The target is a Sel1 repeat family protein from Hyphomicrobiales. Its binding site is a helical surface that combines a nonpolar patch with polar and positively charged side chains.

Target sequence: MGQSQAFTQDREPELNFFEMGINYSCGRQVTADLIEAHKWFNIAAMRGDLEAARRRQEIASEMSAFEIAAAQRRAREWLSVH

Starting minibinder, 63 residues: MLTEKEEFVYFLMVLGISKKKAEEIYSGKSPDNQELKEEFMSRLKDDGELTRAEIEATAKENQ

Structure prediction before any mutation:
Amino acid sequence: MGQSQAFTQDREPELNFFEMGINYSCGRQVTADLIEAHKWFNIAAMRGDLEAARRRQEIASEMSAFEIAAAQRRAREWLSVH
Amino acid sequence: MLTEKEEFVYFLMVLGISKKKAEEIYSGKSPDNQELKEEFMSRLKDDGELTRAEIEATAKENQ
């Protein structure tokens, strides 16, 4: 447990989807984009990440039905090739 | 047993849309509403088992 503090960020694949959602939701290292944020939170939630599911709900309240449809489509397309 | 309306409404709730808004979307005729209906049908075609599992989990939480 404690020795995992020697980790580097590039070696934590479980945080990839959630961290991408966070980055897009607040514009960290990327231009803010709620459609991308919702897509990545959705993918993480489908993989069992409960905090991503909660964040998906939070940002969805700020999105139109059109934006959520686009995010869902992008998530579906990403999953179809991975 | 879930009706067609209930399945669609719970699917939208999985995506983070409120129940009230999802019901409005089900009843509406706007192009945005039609696109969400099309995405639901695509999810059923591509990943039907997972999609229905998500819907059933959401339905139980809203009991």

The target's Ala65, Phe66, Ile68 and Ala69 form the nonpolar patch, while His38, Gln57, Gln72, Arg56, Arg73 and Arg76 offer hydrogen bonds and charge. The starting binder meets this surface with helix 1, the following loop and helix 3. Each trial makes one swap in the incumbent, the best design so far, and is compared with it. All structures and outcomes here are computed predictions, and none is an experimental measurement.

## Trial 1: L36Y

With L36Y, predicted binding is far weaker. Leu36, in binder helix 3, rests against the target's Ala65 and Ala69, whereas the tyrosine variant cannot be placed with confidence. Small alanine side chains let a partner helix approach closely, so a bulky aromatic ring may simply not fit.

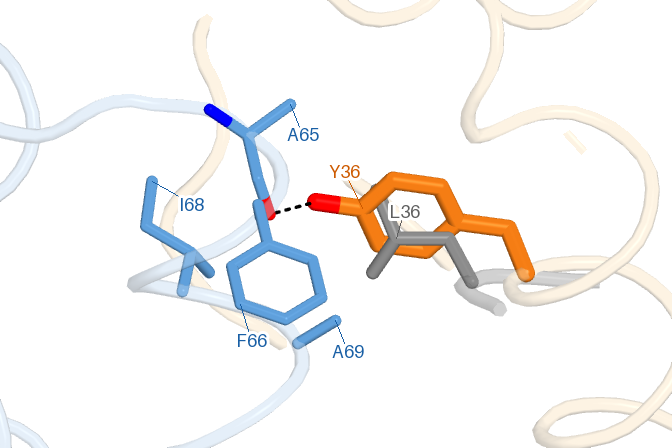
L36Y beside target Ala65, Phe66, Ile68 and Ala69, with the old side chain in gray, the new one in orange and target residues in blue. The close-ups each come from a single predicted structure, whose polar contacts are dashed; the text follows the consensus of the predictions, so the two can differ.

## Trial 2: L15R

L15R is expected to hurt severely. In binder helix 1, Leu15 lies against the target's His38, Ile68 and Gln72, and also makes a backbone hydrogen bond to His38. No reliable binding mode emerges with arginine, plausibly because a long, charged side chain is costly to bury here.

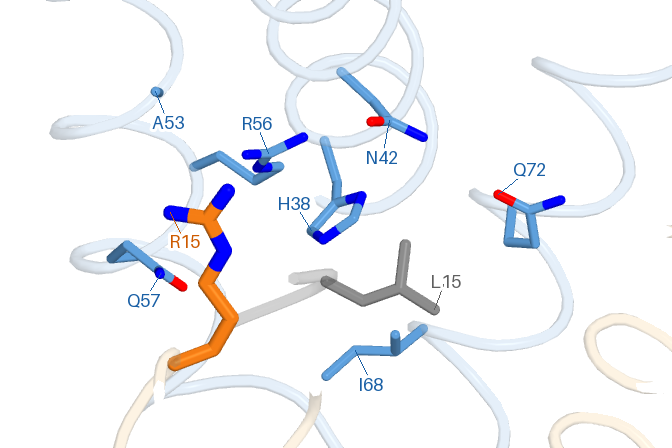
L15R overlaid on the earlier design's pose, near target His38, Ile68 and Gln72.

## Trial 3: I17Y

I17Y comes out far behind in the prediction. Ile17 sits in the binder loop after helix 1 and makes a nonpolar contact with target Ile68. With tyrosine the binder's placement becomes uncertain, suggesting that a larger ring with a polar tip cannot stand in for that compact packing.

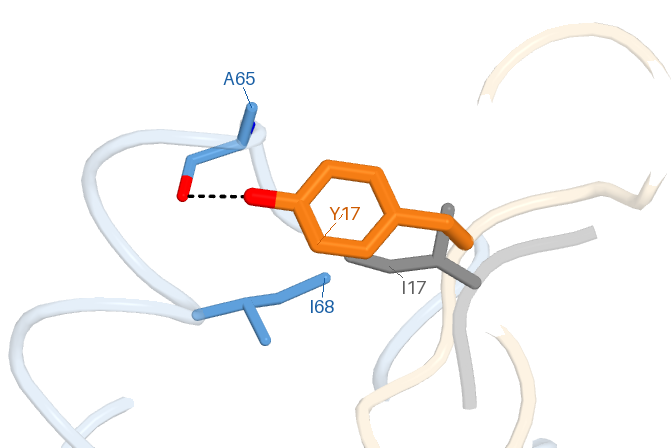
I17Y with target Ala65 and Ile68.

## Trial 4: L50A

The modelled interface improves with L50A, and this variant becomes the incumbent. Leu50 in binder helix 3 touches target Met46, while alanine has no consistent partner. Binder Asp47 now meets Met46, binder Asp32 reaches target Ala65, and binder Glu54 forms a salt bridge with target Arg56.

In exchange, the binder gives up Gly16's backbone hydrogen bond to target Gln57, Leu36's contact with target Ala65 and Asp46's salt bridge to target Arg76. The smaller side chain may let the helix settle into a better overall position.

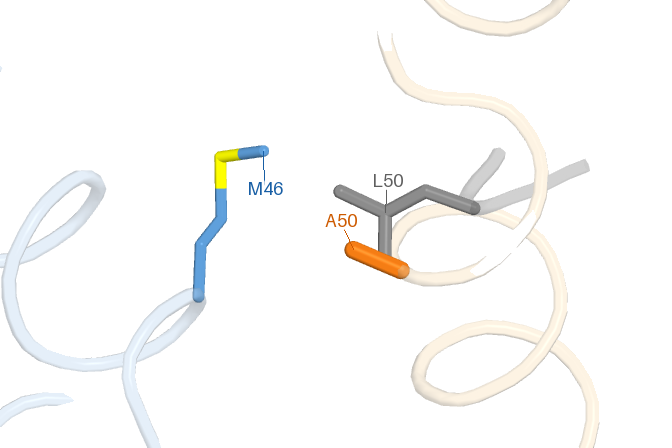
L50A next to target Met46.

## Trial 5: I17K

I17K makes predicted binding much weaker. The binder's loop isoleucine leans on target Ile68, and the lysine variant has no well-defined placement. Together with the tyrosine result, this suggests that the position needs a compact, wholly nonpolar side chain.

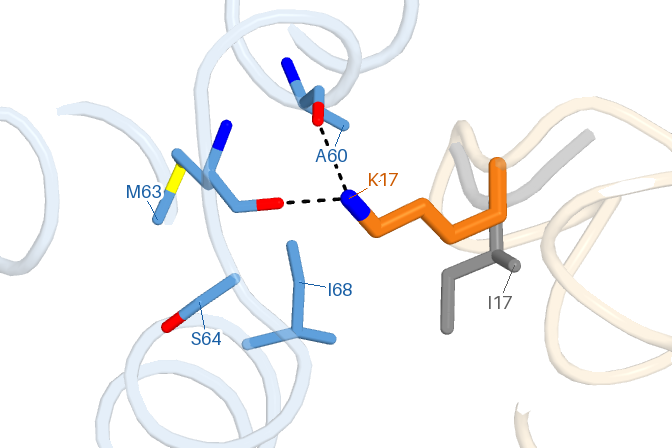
I17K among target Ala60, Met63, Ser64 and Ile68.

## Trial 6: E54K

Under E54K, the modelled interface deteriorates sharply. Glu54 in binder helix 3 supplies the newly gained salt bridge to target Arg56, and with lysine no dependable complex is predicted. Reversing the charge probably turns an attraction into a repulsion.

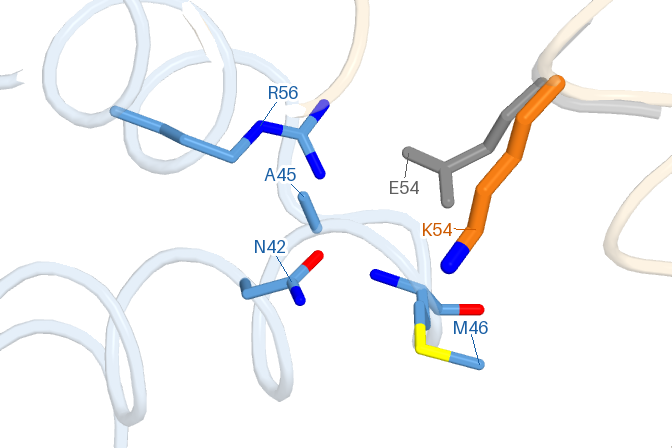
E54K superimposed on the earlier design's pose, with target Asn42, Ala45, Met46 and Arg56.

## Trial 7: S42W

S42W leaves predicted binding about the same and is not kept. Serine and tryptophan at this site in binder helix 3 both lie against target Arg76. Elsewhere, binder Phe11 loses touch with target Gln72, and binder Asp47 with target Met46. There appears to be room for a large ring, but no net benefit from it.

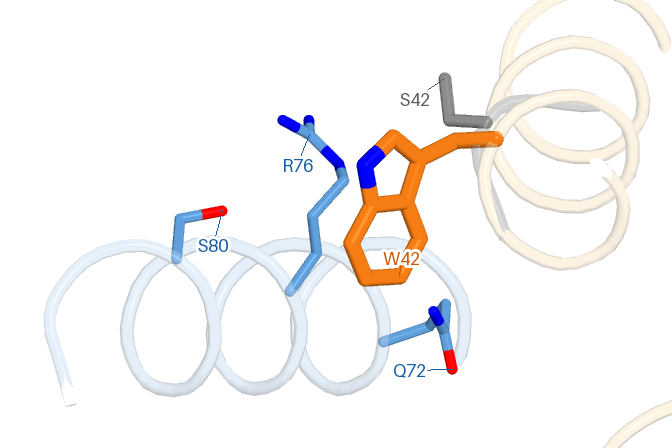
S42W alongside target Gln72, Arg76 and Ser80.

## Trial 8: D32M

D32M is expected to hurt badly. Asp32, early in binder helix 3, contacts the target's Ala65 and Phe66. Methionine might seem a natural match for those nonpolar neighbours, yet the variant cannot be positioned reliably. The contacts do not explain this, although an acidic residue can stabilize the start of a helix.

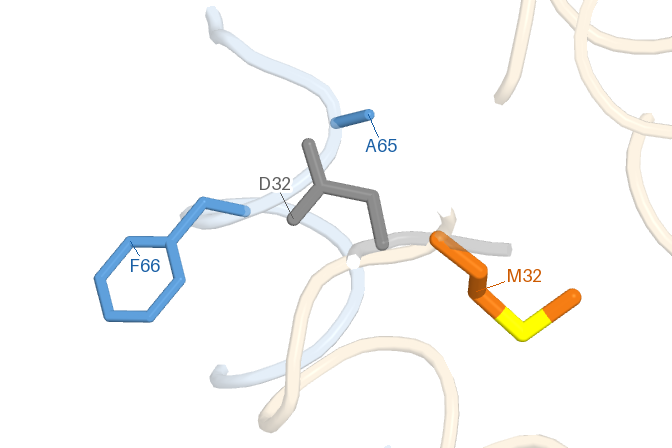
D32M laid onto the earlier design's pose, beside target Ala65 and Phe66.

## Trial 9: D32K

The prediction puts D32K far behind the incumbent. Where the binder's aspartate sits against target Ala65 and Phe66, lysine leaves the whole arrangement in doubt. Methionine and lysine both remove a negative charge and lengthen the side chain, and these results alone cannot separate the two effects.

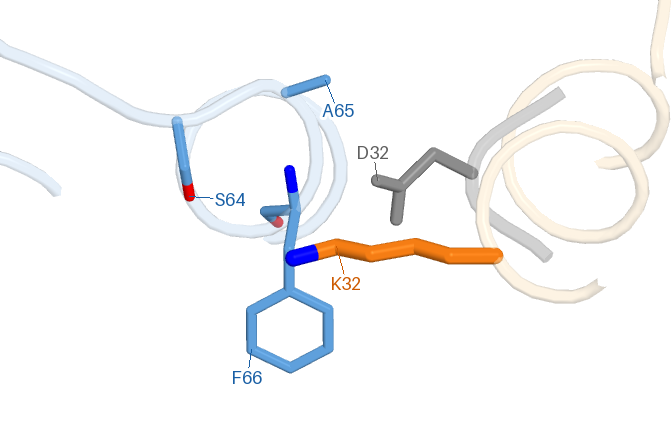
D32K on the earlier design's pose, with target Ser64, Ala65 and Phe66.

## Trial 10: L36R

Predicted binding is far weaker with L36R. In the incumbent, Leu36 of helix 3 touches target Ala69, but the arginine variant finds no convincing fit. Like tyrosine, arginine is larger and more polar than leucine, and either property could be unwelcome against this nonpolar patch.

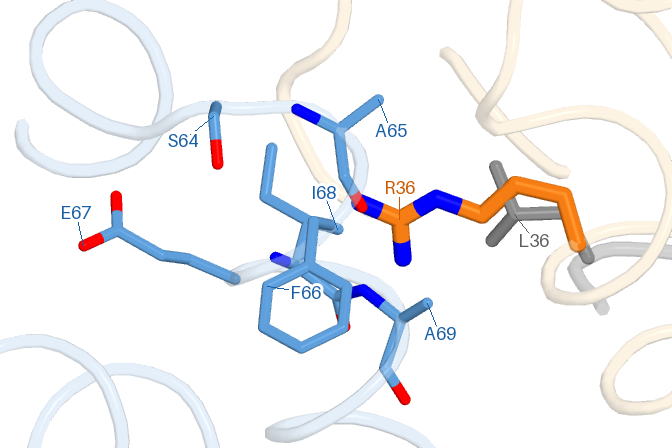
L36R overlaid on the earlier design's pose, facing target Ala65, Phe66, Ile68 and Ala69.

## Trial 11: V14N

V14N causes the modelled interface to deteriorate greatly. At this position in binder helix 1, both valine and asparagine make a backbone hydrogen bond to target Arg56. Binder Phe11 loses contact with target Gln72, but that also happens with S42W at no net cost, so the contacts leave the drop unexplained. Asparagine's polarity or modest helix-forming tendency may unsettle the binder itself.

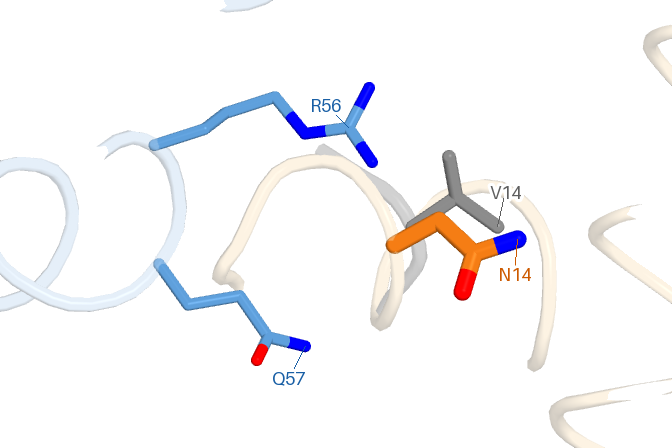
V14N near target Arg56 and Gln57.

## Trial 12: D32E

With D32E, predicted binding is far stronger, and the swap joins L50A in the incumbent. Binder Glu32 keeps aspartate's contact with target Phe66 but not with Ala65. Along helix 3, binder Leu36 now meets both of those residues, and binder Glu39 gains a salt bridge to target Arg73.

Binder Glu35 gives up its own bridge to Arg73 and its contact with target Ala69, while binder Phe11 draws away from target Gln72. Since glutamate is also longer than aspartate, the methionine and lysine results more likely reflect lost negative charge. Added reach with the charge intact may seat the helix better.

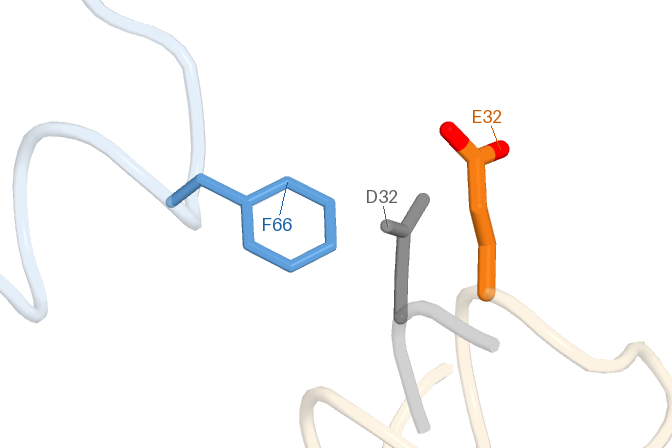
D32E beside target Phe66, with the old binder laid onto the new pose.

## Trial 13: F40H

F40H falls far behind in the prediction. Phe40 in binder helix 3 rests on target Ala69, whereas histidine makes no lasting contact. Binder Leu36 shifts from target Phe66 to Ala69, and hydrogen bonds from binder Met13 and Asp47 to target Gln57 and Gln72, respectively, disappear.

Renewed contacts of binder Glu32 with target Ala65 and binder Glu35 with target Arg73 do not compensate. The larger, nonpolar phenyl ring probably helps hold the helix in place.

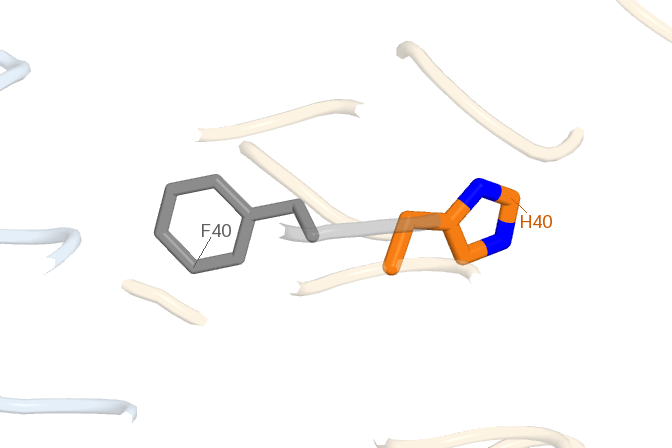
F40H with the old binder laid onto the new pose and no target residue close enough to be drawn.

## Trial 14: L15M

L15M is expected to hurt, though less than arginine at the same binder position. Methionine retains leucine's backbone hydrogen bond to target His38 and its contacts with His38, Ile68 and Gln72, and also reaches target Asn42. Binder Phe11 returns to target Gln72, and binder Arg43 nears the like-charged target Arg73. Branched leucine may fit this spot better than flexible methionine, despite the latter's wider reach.

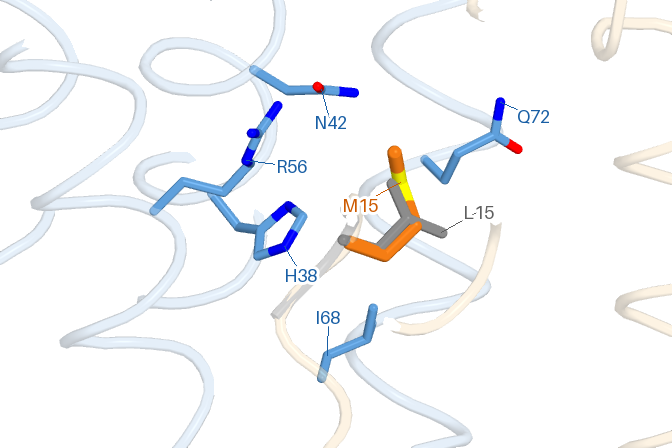
L15M among target His38, Asn42, Arg56, Ile68 and Gln72.

## Trial 15: E35T

Predicted binding is essentially unchanged by E35T, so the incumbent stays. Glu35 in binder helix 3 touches target Phe66, while threonine has no stable partner. That contact appears dispensable, perhaps because binder Glu32 and Leu36 also cover the ring.

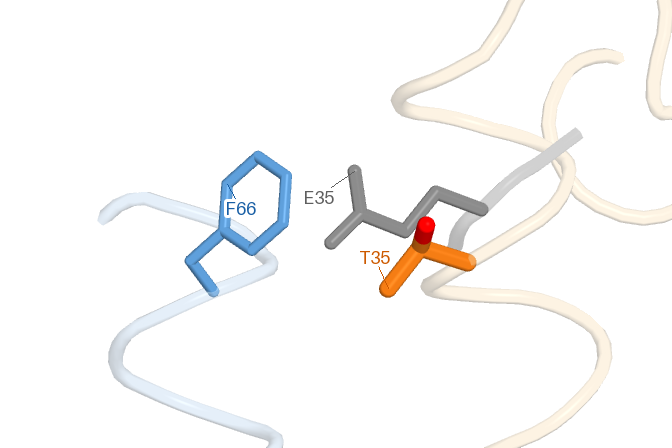
E35T next to target Phe66.

## Trial 16: I25S

The modelled interface deteriorates severely with I25S. Ile25 in binder helix 2 only grazes target Ala65, and serine makes no persistent contact. Even so, binder Leu36, Phe40 and Asp47 lose their respective interactions with target Phe66, Ala69 and Gln72.

Binder Phe11, Glu35 and Leu36 instead engage target Gln72, Arg73 and Ala69, respectively. Such widespread change suggests that isoleucine supports the binder's own core in a way that small, polar serine cannot.

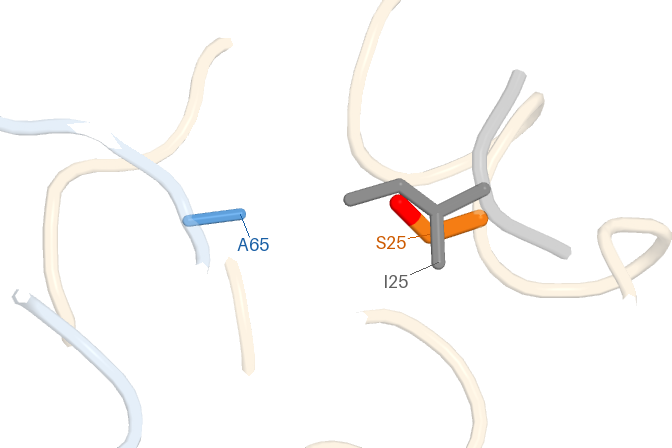
I25S with target Ala65.

## Trial 17: F11Y

F11Y comes out ahead in the prediction and is carried forward. In binder helix 1, either ring only brushes target Gln72. Binder Asp47 gains packing against that glutamine, while binder Arg43 approaches target Arg73, a like-charge pairing that evidently does not preclude a gain. The added hydroxyl may act indirectly, since the ring's own contact does not explain the improvement.

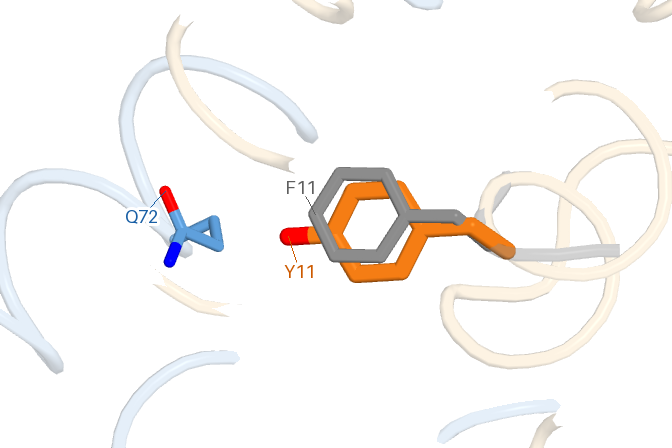
F11Y beside target Gln72.

## The resulting design and the target's preferences

The best design overall combines F11Y, D32E and L50A. Its interface is modelled with confidence, and its predicted binding is far stronger than that of the starting design.

Final sequence: MLTEKEEFVYYLMVLGISKKKAEEIYSGKSPENQELKEEFMSRLKDDGEATRAEIEATAKENQ

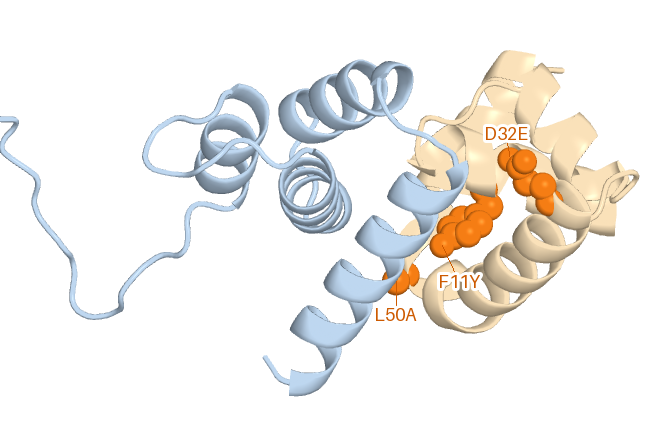
The whole final complex, with the target in pale blue, the binder in pale orange and side chains that differ from the start as orange spheres.

The predictions favor a nonpolar centre: binder Leu15 against target His38, Ile68 and Gln72, binder Ile17 against target Ile68, and binder Leu36 and Phe40 over target Ala65, Phe66 and Ala69. Backbone hydrogen bonds from binder residues 13, 14 and 15 reach target Gln57, Arg56 and His38, respectively.

Around this centre, they favor acidic side chains on binder helix 3, especially glutamate at position 32 beside target Phe66 and at position 54 opposite target Arg56. Binder Glu39 pairs with target Arg73, and binder Arg43 and Asp47 hydrogen-bond to target Gln72, although no swap tests these positions. Alanine is preferred to leucine at binder position 50 and tyrosine to phenylalanine at 11, while 35 and 42 tolerate the swaps tried.

The predictions argue against positive charge at binder positions 15, 17, 32, 36 and 54, tyrosine at 17 or 36, and methionine at 15 or 32. They also favor keeping binder Val14, Ile25 and Phe40 nonpolar, even where the side chain has little direct contact with the target.